Substitutions in a minibinder against a lipoyl-binding domain

The target is a lipoyl-binding domain-containing protein from Enterococcaceae, and the sequence used here may be just one domain of it. The binding site lies mostly on its beta strands, with contributions from nearby loops and a helix.

Target sequence: MAEELKIIDDLWILKTNEGYKIGLTNEAQDDLGNITFATMPKVGQTLKKGDSLIEVEAEKAVSEFSAPFSGTVLQVNEAAEQNPSTLDDPEQTNAWIAVLTDIDEEELNQL

The starting design is a 65-residue minibinder: RKYHVELDPDNPDGLRELLDEIKQIKDPKKKQILIEIHKRILERFEGNPKYDEVRKEFDKFVAEN

A model of the two together, with the target as the first chain:
């Protein structure tokens, strides 16, 4: 049975075997237009809830998205680092930003 | 989102709002990142007279900070 996507603000969250994957929703993509620049998080980075997860410069907007919960960055979408338009993928689960581990379960459960 | 700034070739208000946000930021690394973004957006609208006043305001801010 596939895990259900959870939507928090303009981000989706998906539980995986490695941790919690986070990416842009189709709604966020529509608001932004074509993405031309992204400041991706770094593997090993510790994020607190509310810290900057990603900063995006795009055709229609510039946005900063906050980490929805605390955790450590295990993986980053390397394709997006090399080509920011990867985050425009119409299949929103392909437009993922990072996988977080060691997350704060209390914060996550409050979502 | 912490911020969301709409970009409209006919209305520079979004970029003016970004500058106001930059002025409020305490973290120097984040402030510099947003300054670079503001510069790239001004370059995108180079030659657009609707952005002339915002460009002057940004240049003044950079010169003073």
């Amino acid at each position: 049975m596939a895990e259900e996507l959870k939507i928090i603000d303009d981000l989706w969250i998906l539980k995986t075997n490695e941790g919690y994957k986070i990416g842009l929703t189709n709604e966020a993509q529509d608001d932004l237009g074509n993405i031309t620049f992204a400041t991706m998080p770094k593997v090993g980075q510790t994020l607190k809830k509310g810290d900057s997860l990603i900063e995006v410069e795009a055709e229609k907007a510039v946005s900063e998205f906050s980490a929805p919960f605390s955790g450590t960055v295990l993986q980053v979408n390397e394709a997006a680092e090399q080509n920011p338009s990867t985050l425009d993928d119409p299949e929103q689960t392909n437009a993922w930003i990072a996988v977080l581990t060691d997350i704060d379960e209390e914060e996550l459960n409050q979502l | 989102r912490k911020y969301h700034v709409e970009l409209d070739p006919d209305n520079p208000d979004g970029l003016r709002e970004l500058l106001d946000e930059i002025k409020q930021i305490k973290d120097p690394k984040k402030k510099q990142i947003l300054i670079e973004i503001h510069k790239r957006i001004l370059e995108r609208f180079e030659g657009n007279p609707k952005y002339d006043e915002v460009r002057k305001e940004f240049d003044k801010f950079v010169a003073e900070n």

All the structures and binding effects described here are computed, and however plausible they look, they remain predictions with no measurement behind them.

In the starting model, the binder's first strand and the loop after it pair with the target's backbone at E64, V62 and K60. The binder's second helix lies across target F37, E57 and V62, with its R40 and R44 forming salt bridges to target E57, and its K30 one to target E64. Each design below makes one substitution in the working design, meaning the best so far, and is compared with it.

The first design carries L7W. Binder L7, in the loop after the strand, makes a backbone hydrogen bond with target K60 and rests against K60, A61 and V62. The substitution is predicted to be strongly deleterious. No reliable bound arrangement emerges, so there are no new contacts to inspect, but the indole may be too large for the space that leucine fills.

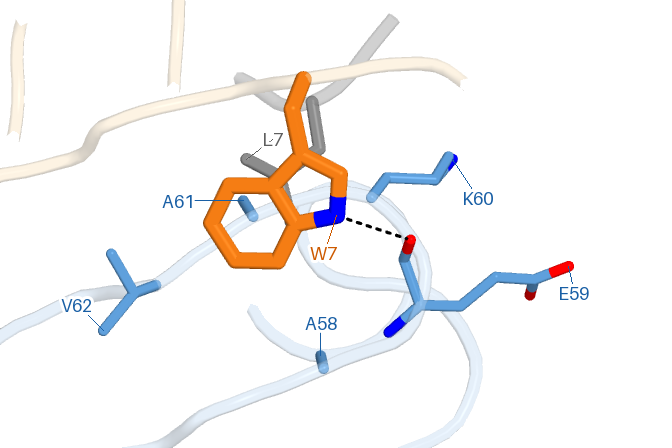
L7W is shown with target A58 to V62, with the old side chain in gray, the new one in orange and target residues in blue. Dashes in these pictures mark polar contacts in a single prediction; the discussion ignores those that don't recur across predictions.

L7F puts phenylalanine in place of the same leucine, against target K60, A61 and V62. This design underperforms in silico. The ring keeps those contacts and also reaches target E59, and the backbone hydrogen bond survives. Touching more of the target need not mean fitting it better, and a flat ring probably matches this surface less well than a branched chain.

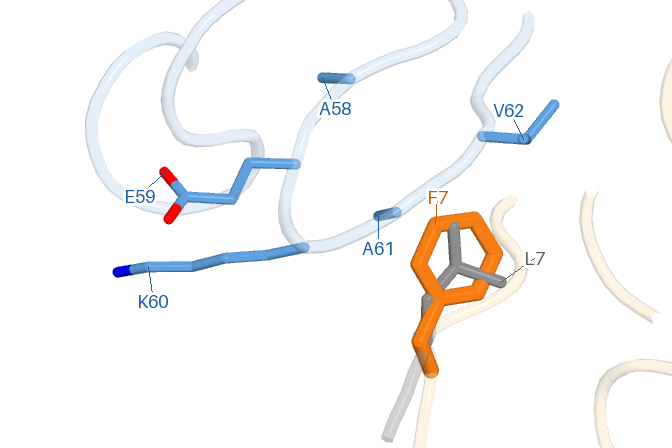
L7F is shown with target A58 to V62.

E6V changes a binder strand residue that only grazes target K60 and A61. It is predicted to be neutral and is not kept. Valine grazes the same residues, while binder R40 loses its packing against target F37. The side chain at position 6 seems to contribute little to the interface.

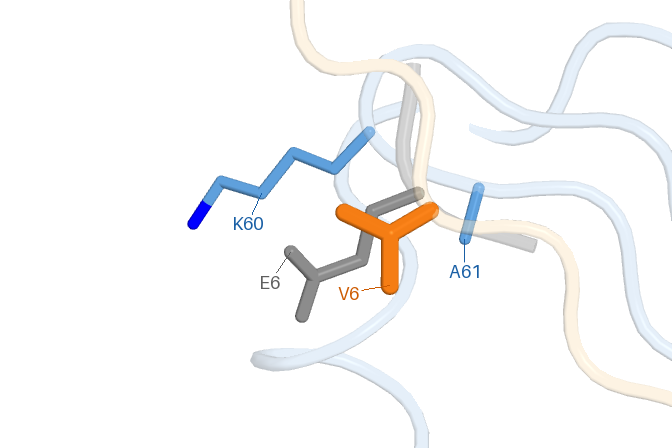
E6V is shown beside target K60 and A61.

I41H falls in the binder's second helix, where isoleucine leans on target V62. It is expected to reduce affinity sharply. The binder can no longer be placed on the target with confidence, perhaps because a rigid, polar ring is hard to accommodate beside the target's nonpolar valine.

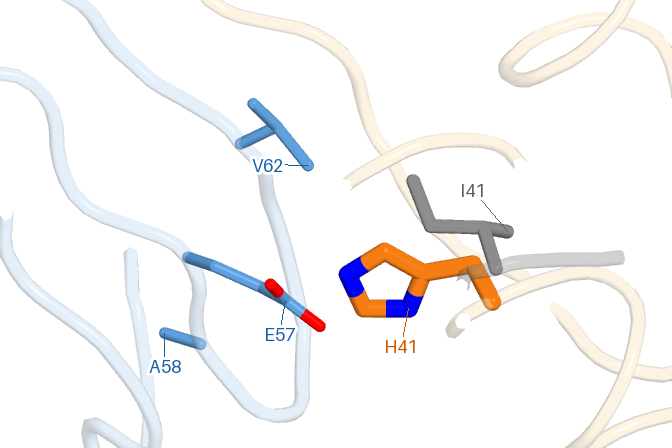
I41H is shown with target E57, A58 and V62.

L7D swaps the leucine lying along target K60 to V62 for aspartate. This is expected to hurt badly, and the model finds no convincing complex. Although a target lysine is nearby, the likely effect is to remove nonpolar packing and leave a charge partly shielded from water.

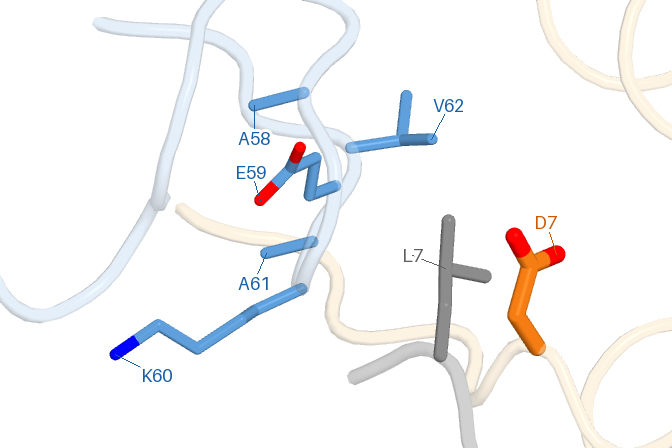
L7D is shown with target A58 to V62.

I41V trims one carbon from the isoleucine that touches target V62. It is predicted to strengthen binding, and this becomes the working design. Valine sits against target E57, while binder V5 gains packing with target V62 and binder I33 with target E55. The smaller side chain may let both helix and strand settle more snugly.

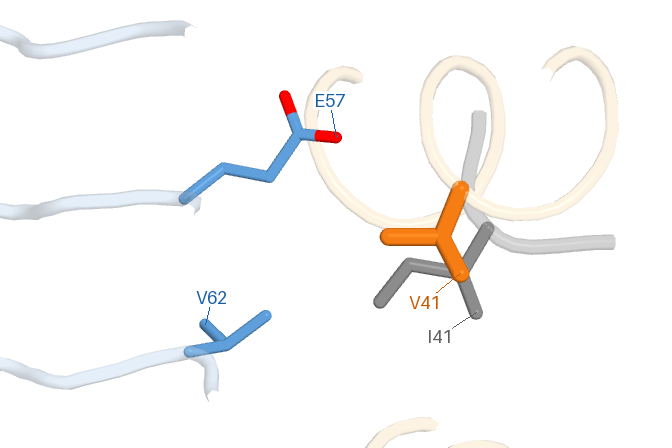
I41V is shown with target E57 and V62.

With V41 in place, L7V shortens the binder leucine that covers target K60, A61 and V62. It is predicted to weaken binding. Valine retains the backbone hydrogen bond and the contacts with K60 and A61, but no longer packs against V62. Binder V5 also loses target V62, and binder I37 loses target F37 and E57, suggesting that leucine's reach helps seat the wider interface.

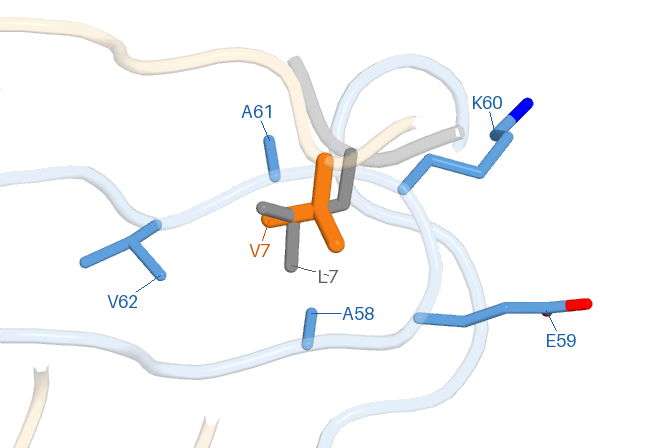
L7V is shown with target A58 to V62.

R1F replaces the binder's N-terminal arginine. In the working design it only brushes target E64 and S66, although in the starting model it forms salt bridges with target D10 and D31. The design underperforms by a wide margin in silico. Phenylalanine makes only glancing contact with target S63, E64 and S66, and binder V5, I33 and I37 lose their packing against target V62, T39 and F37, respectively. Losing a positive charge near an acidic surface could be responsible, but the local contacts do not explain so large an effect.

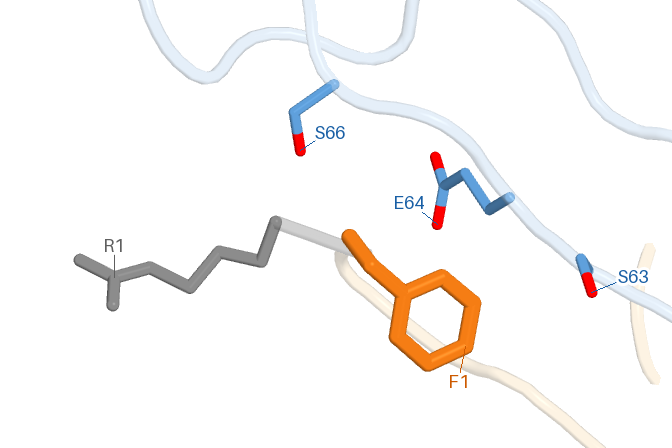
R1F is shown with target S63, E64 and S66.

V41F introduces an aromatic ring where the binder's valine meets target E57. It is expected to hurt. Phenylalanine contacts target V62 instead, while binder V5 and L7 lose their packing there and binder I33 loses target T39. At the N-terminus, binder R1 gains hydrogen bonds with target D9 and S66, and binder K2 a salt bridge with target D31. The ring seems to push the binder into a different position, at a cost these new contacts do not repay.

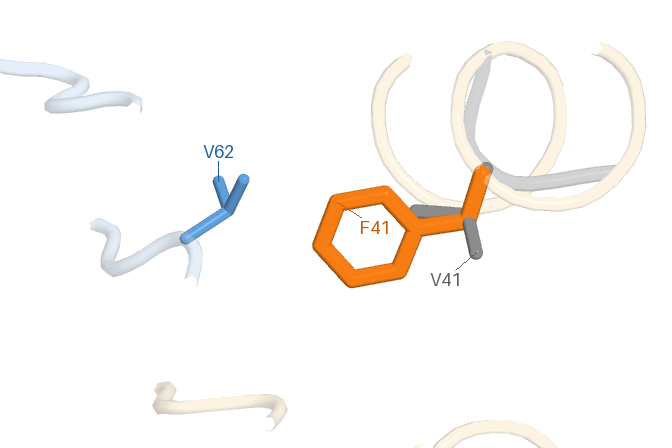
V41F is shown near target V62, with the old binder laid onto the new pose.

Y3F removes the hydroxyl from a binder strand tyrosine that lies against target E64 and pairs with its backbone. The design outperforms the working design in silico and takes its place. Phenylalanine keeps the backbone pairing and spreads its contacts over target V62, S63 and E64. Without a hydroxyl that needs water or a partner, the ring may tuck in more easily.

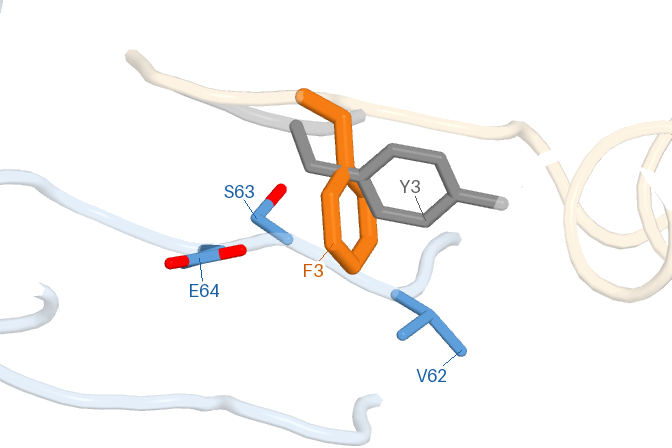
Y3F is shown with target V62, S63 and E64.

V41P, made with F3 now in place, replaces the helical valine next to target E57. It is predicted to weaken binding greatly. Proline still touches E57, but binder I37 trades target F37 for E55, and binder L18 and I33 lose their packing against target V62 and T39, respectively. Proline lacks the amide hydrogen that a helix uses for bonding, so it probably distorts this segment.

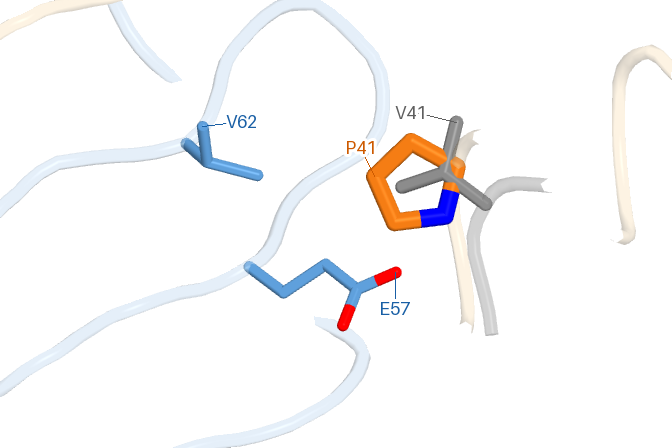
V41P is shown with target E57 and V62.

V41Y exchanges that same valine, with its contact to target E57, for tyrosine. It is predicted to be highly deleterious, and no dependable binding mode is found. The ring presumably crowds the site as phenylalanine seems to, with the added burden of accommodating a hydroxyl.

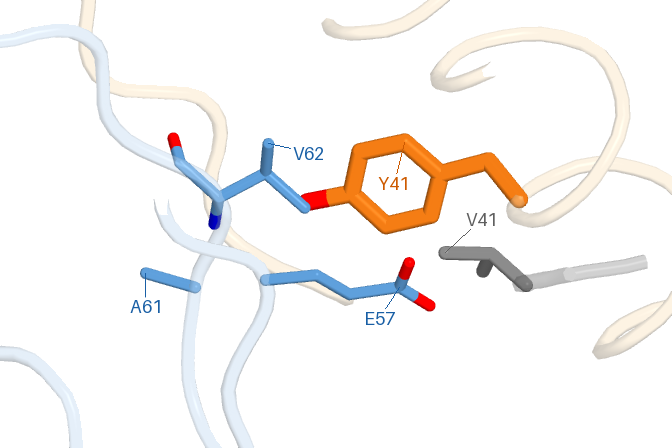
V41Y is shown with target E57, A61 and V62.

V41E places glutamate where the valine rests on target E57. This is expected to reduce affinity severely. The binder's placement is too uncertain for contacts to be read, but repulsion between the new carboxylate and E57 is a reasonable explanation.

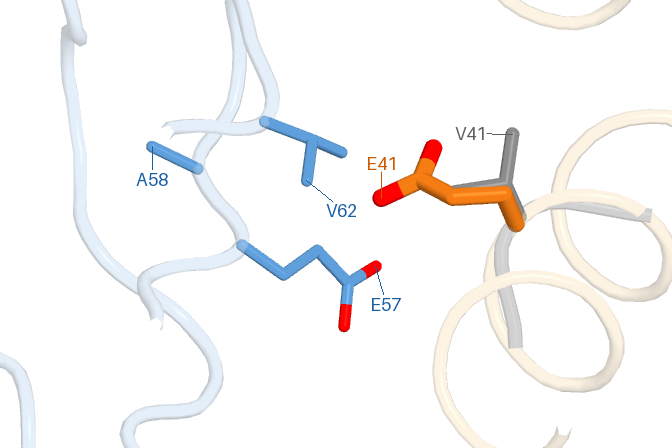
V41E is shown with target E57, A58 and V62, with the variant laid onto the earlier design's pose.

L7E puts glutamate in place of the binder leucine spanning target K60 to V62. The design underperforms heavily in silico. Glutamate preserves the backbone hydrogen bond and touches K60 and A61, but target V62 loses its packing with this position and with binder V5 and L18. The hydrogen bond from binder R1 to target S63 goes too. A charge here probably disrupts the nonpolar cluster around V62.

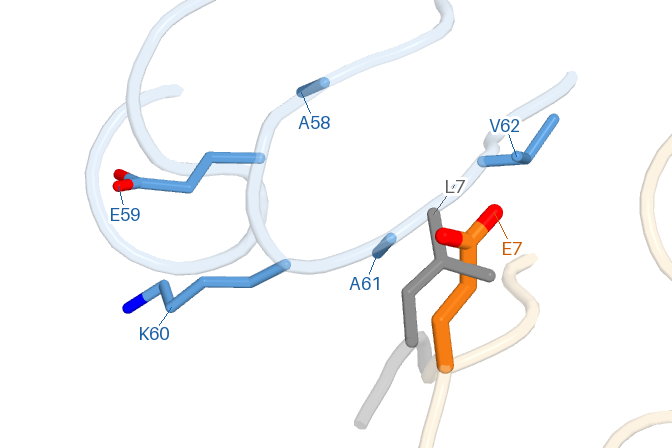
L7E is shown with target A58 to V62.

E21Y lies in the binder's first helix, where glutamate has no consistent contact with the target. It is expected to enhance affinity, and it joins F3 and V41 in the working design. Tyrosine makes a hydrogen bond to target E64, although binder F3 gives up its packing along target V62 to E64. The gain may come from the new bond, from removing a negative charge near E64, or from both.

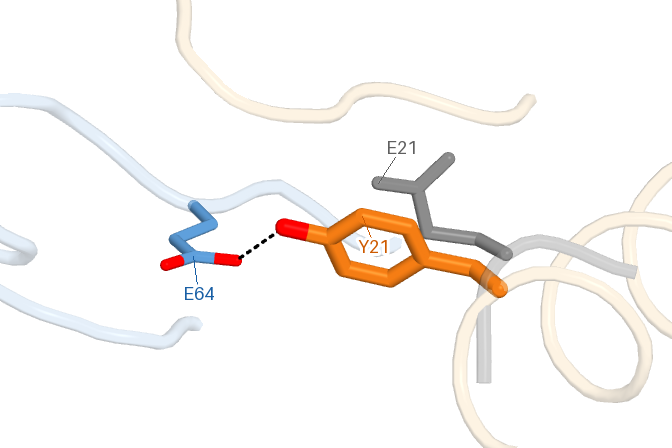
E21Y is shown with target E64.

V5L lengthens a binder strand residue whose backbone pairs with target V62. It is expected to hurt considerably. The pairing persists, and binder F3 regains packing with target V62 and S63 and adds a hydrogen bond to S63, but binder Y21 loses its bond to target E64. The extra bulk may rearrange the neighboring side chains, though the contacts only partly account for the size of the loss.

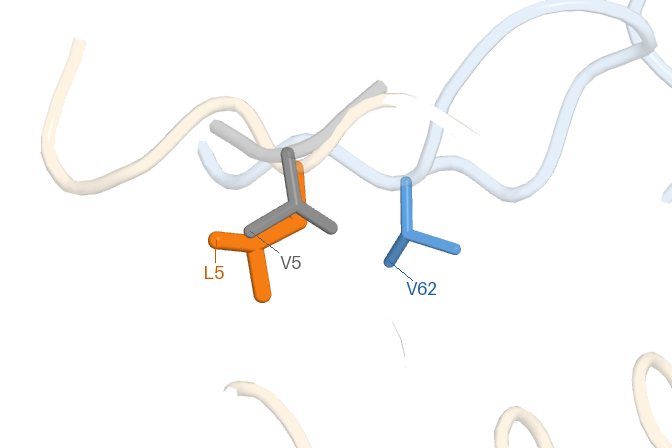
V5L is shown with target V62.

V41N substitutes a small amide for the valine beside target E57. It is predicted to weaken binding markedly. Asparagine forms a hydrogen bond with E57, and binder K2 and I37 pick up contacts with target D51 and E55, respectively. However, binder I33 loses target E55, I37 loses target F37, and R40 loses its bond to the backbone of target T36. The new polar contact apparently cannot make up for a less well seated helix.

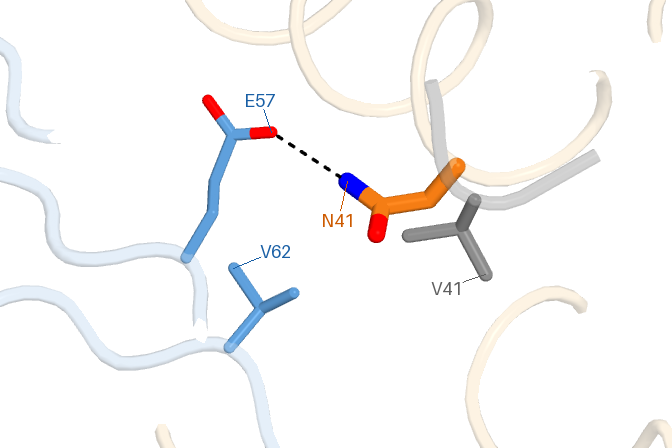
V41N is shown with target E57 and V62.

The best design of the series carries Y3F, E21Y and I41V. It far outperforms the starting design in silico, and its interface is predicted with confidence.

Its sequence is: RKFHVELDPDNPDGLRELLDYIKQIKDPKKKQILIEIHKRVLERFEGNPKYDEVRKEFDKFVAEN

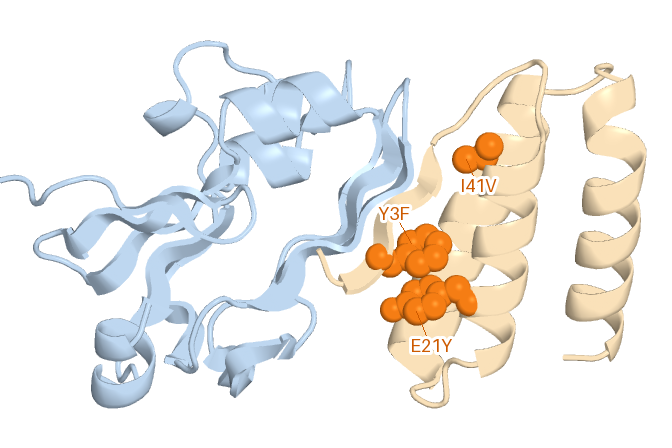
The whole final complex is shown with the target in pale blue, the binder in pale orange and the side chains that differ from the start as orange spheres.

For this target, the predictions favor a binder that pairs a strand with the target's backbone and lays a helix across the adjoining sheet. Binder K2 and F3 pair with target E64, V5 with target V62, and L7 with target K60. On the helix, nonpolar I33 and I37 cover target T39, E55, F37, E57 and V62. Basic side chains meet the surrounding acids, with binder R40 and R44 at target E57, K30 at target E64, and R1 at target D10 and D31. Of these basic residues only R1 is varied, and it is strongly favored over phenylalanine.

Near target V62 and E57, the predictions call for nonpolar side chains of closely matched size: leucine at binder position 7, valine at 41, and valine rather than leucine at 5. They also prefer phenylalanine to tyrosine at position 3 and a tyrosine within reach of target E64 at 21, while position 6 accepts glutamate or valine. The things to avoid are aromatic rings or acids at 7 and 41, a shorter side chain at 7, and polar residues or proline at 41, even when they offer an extra contact.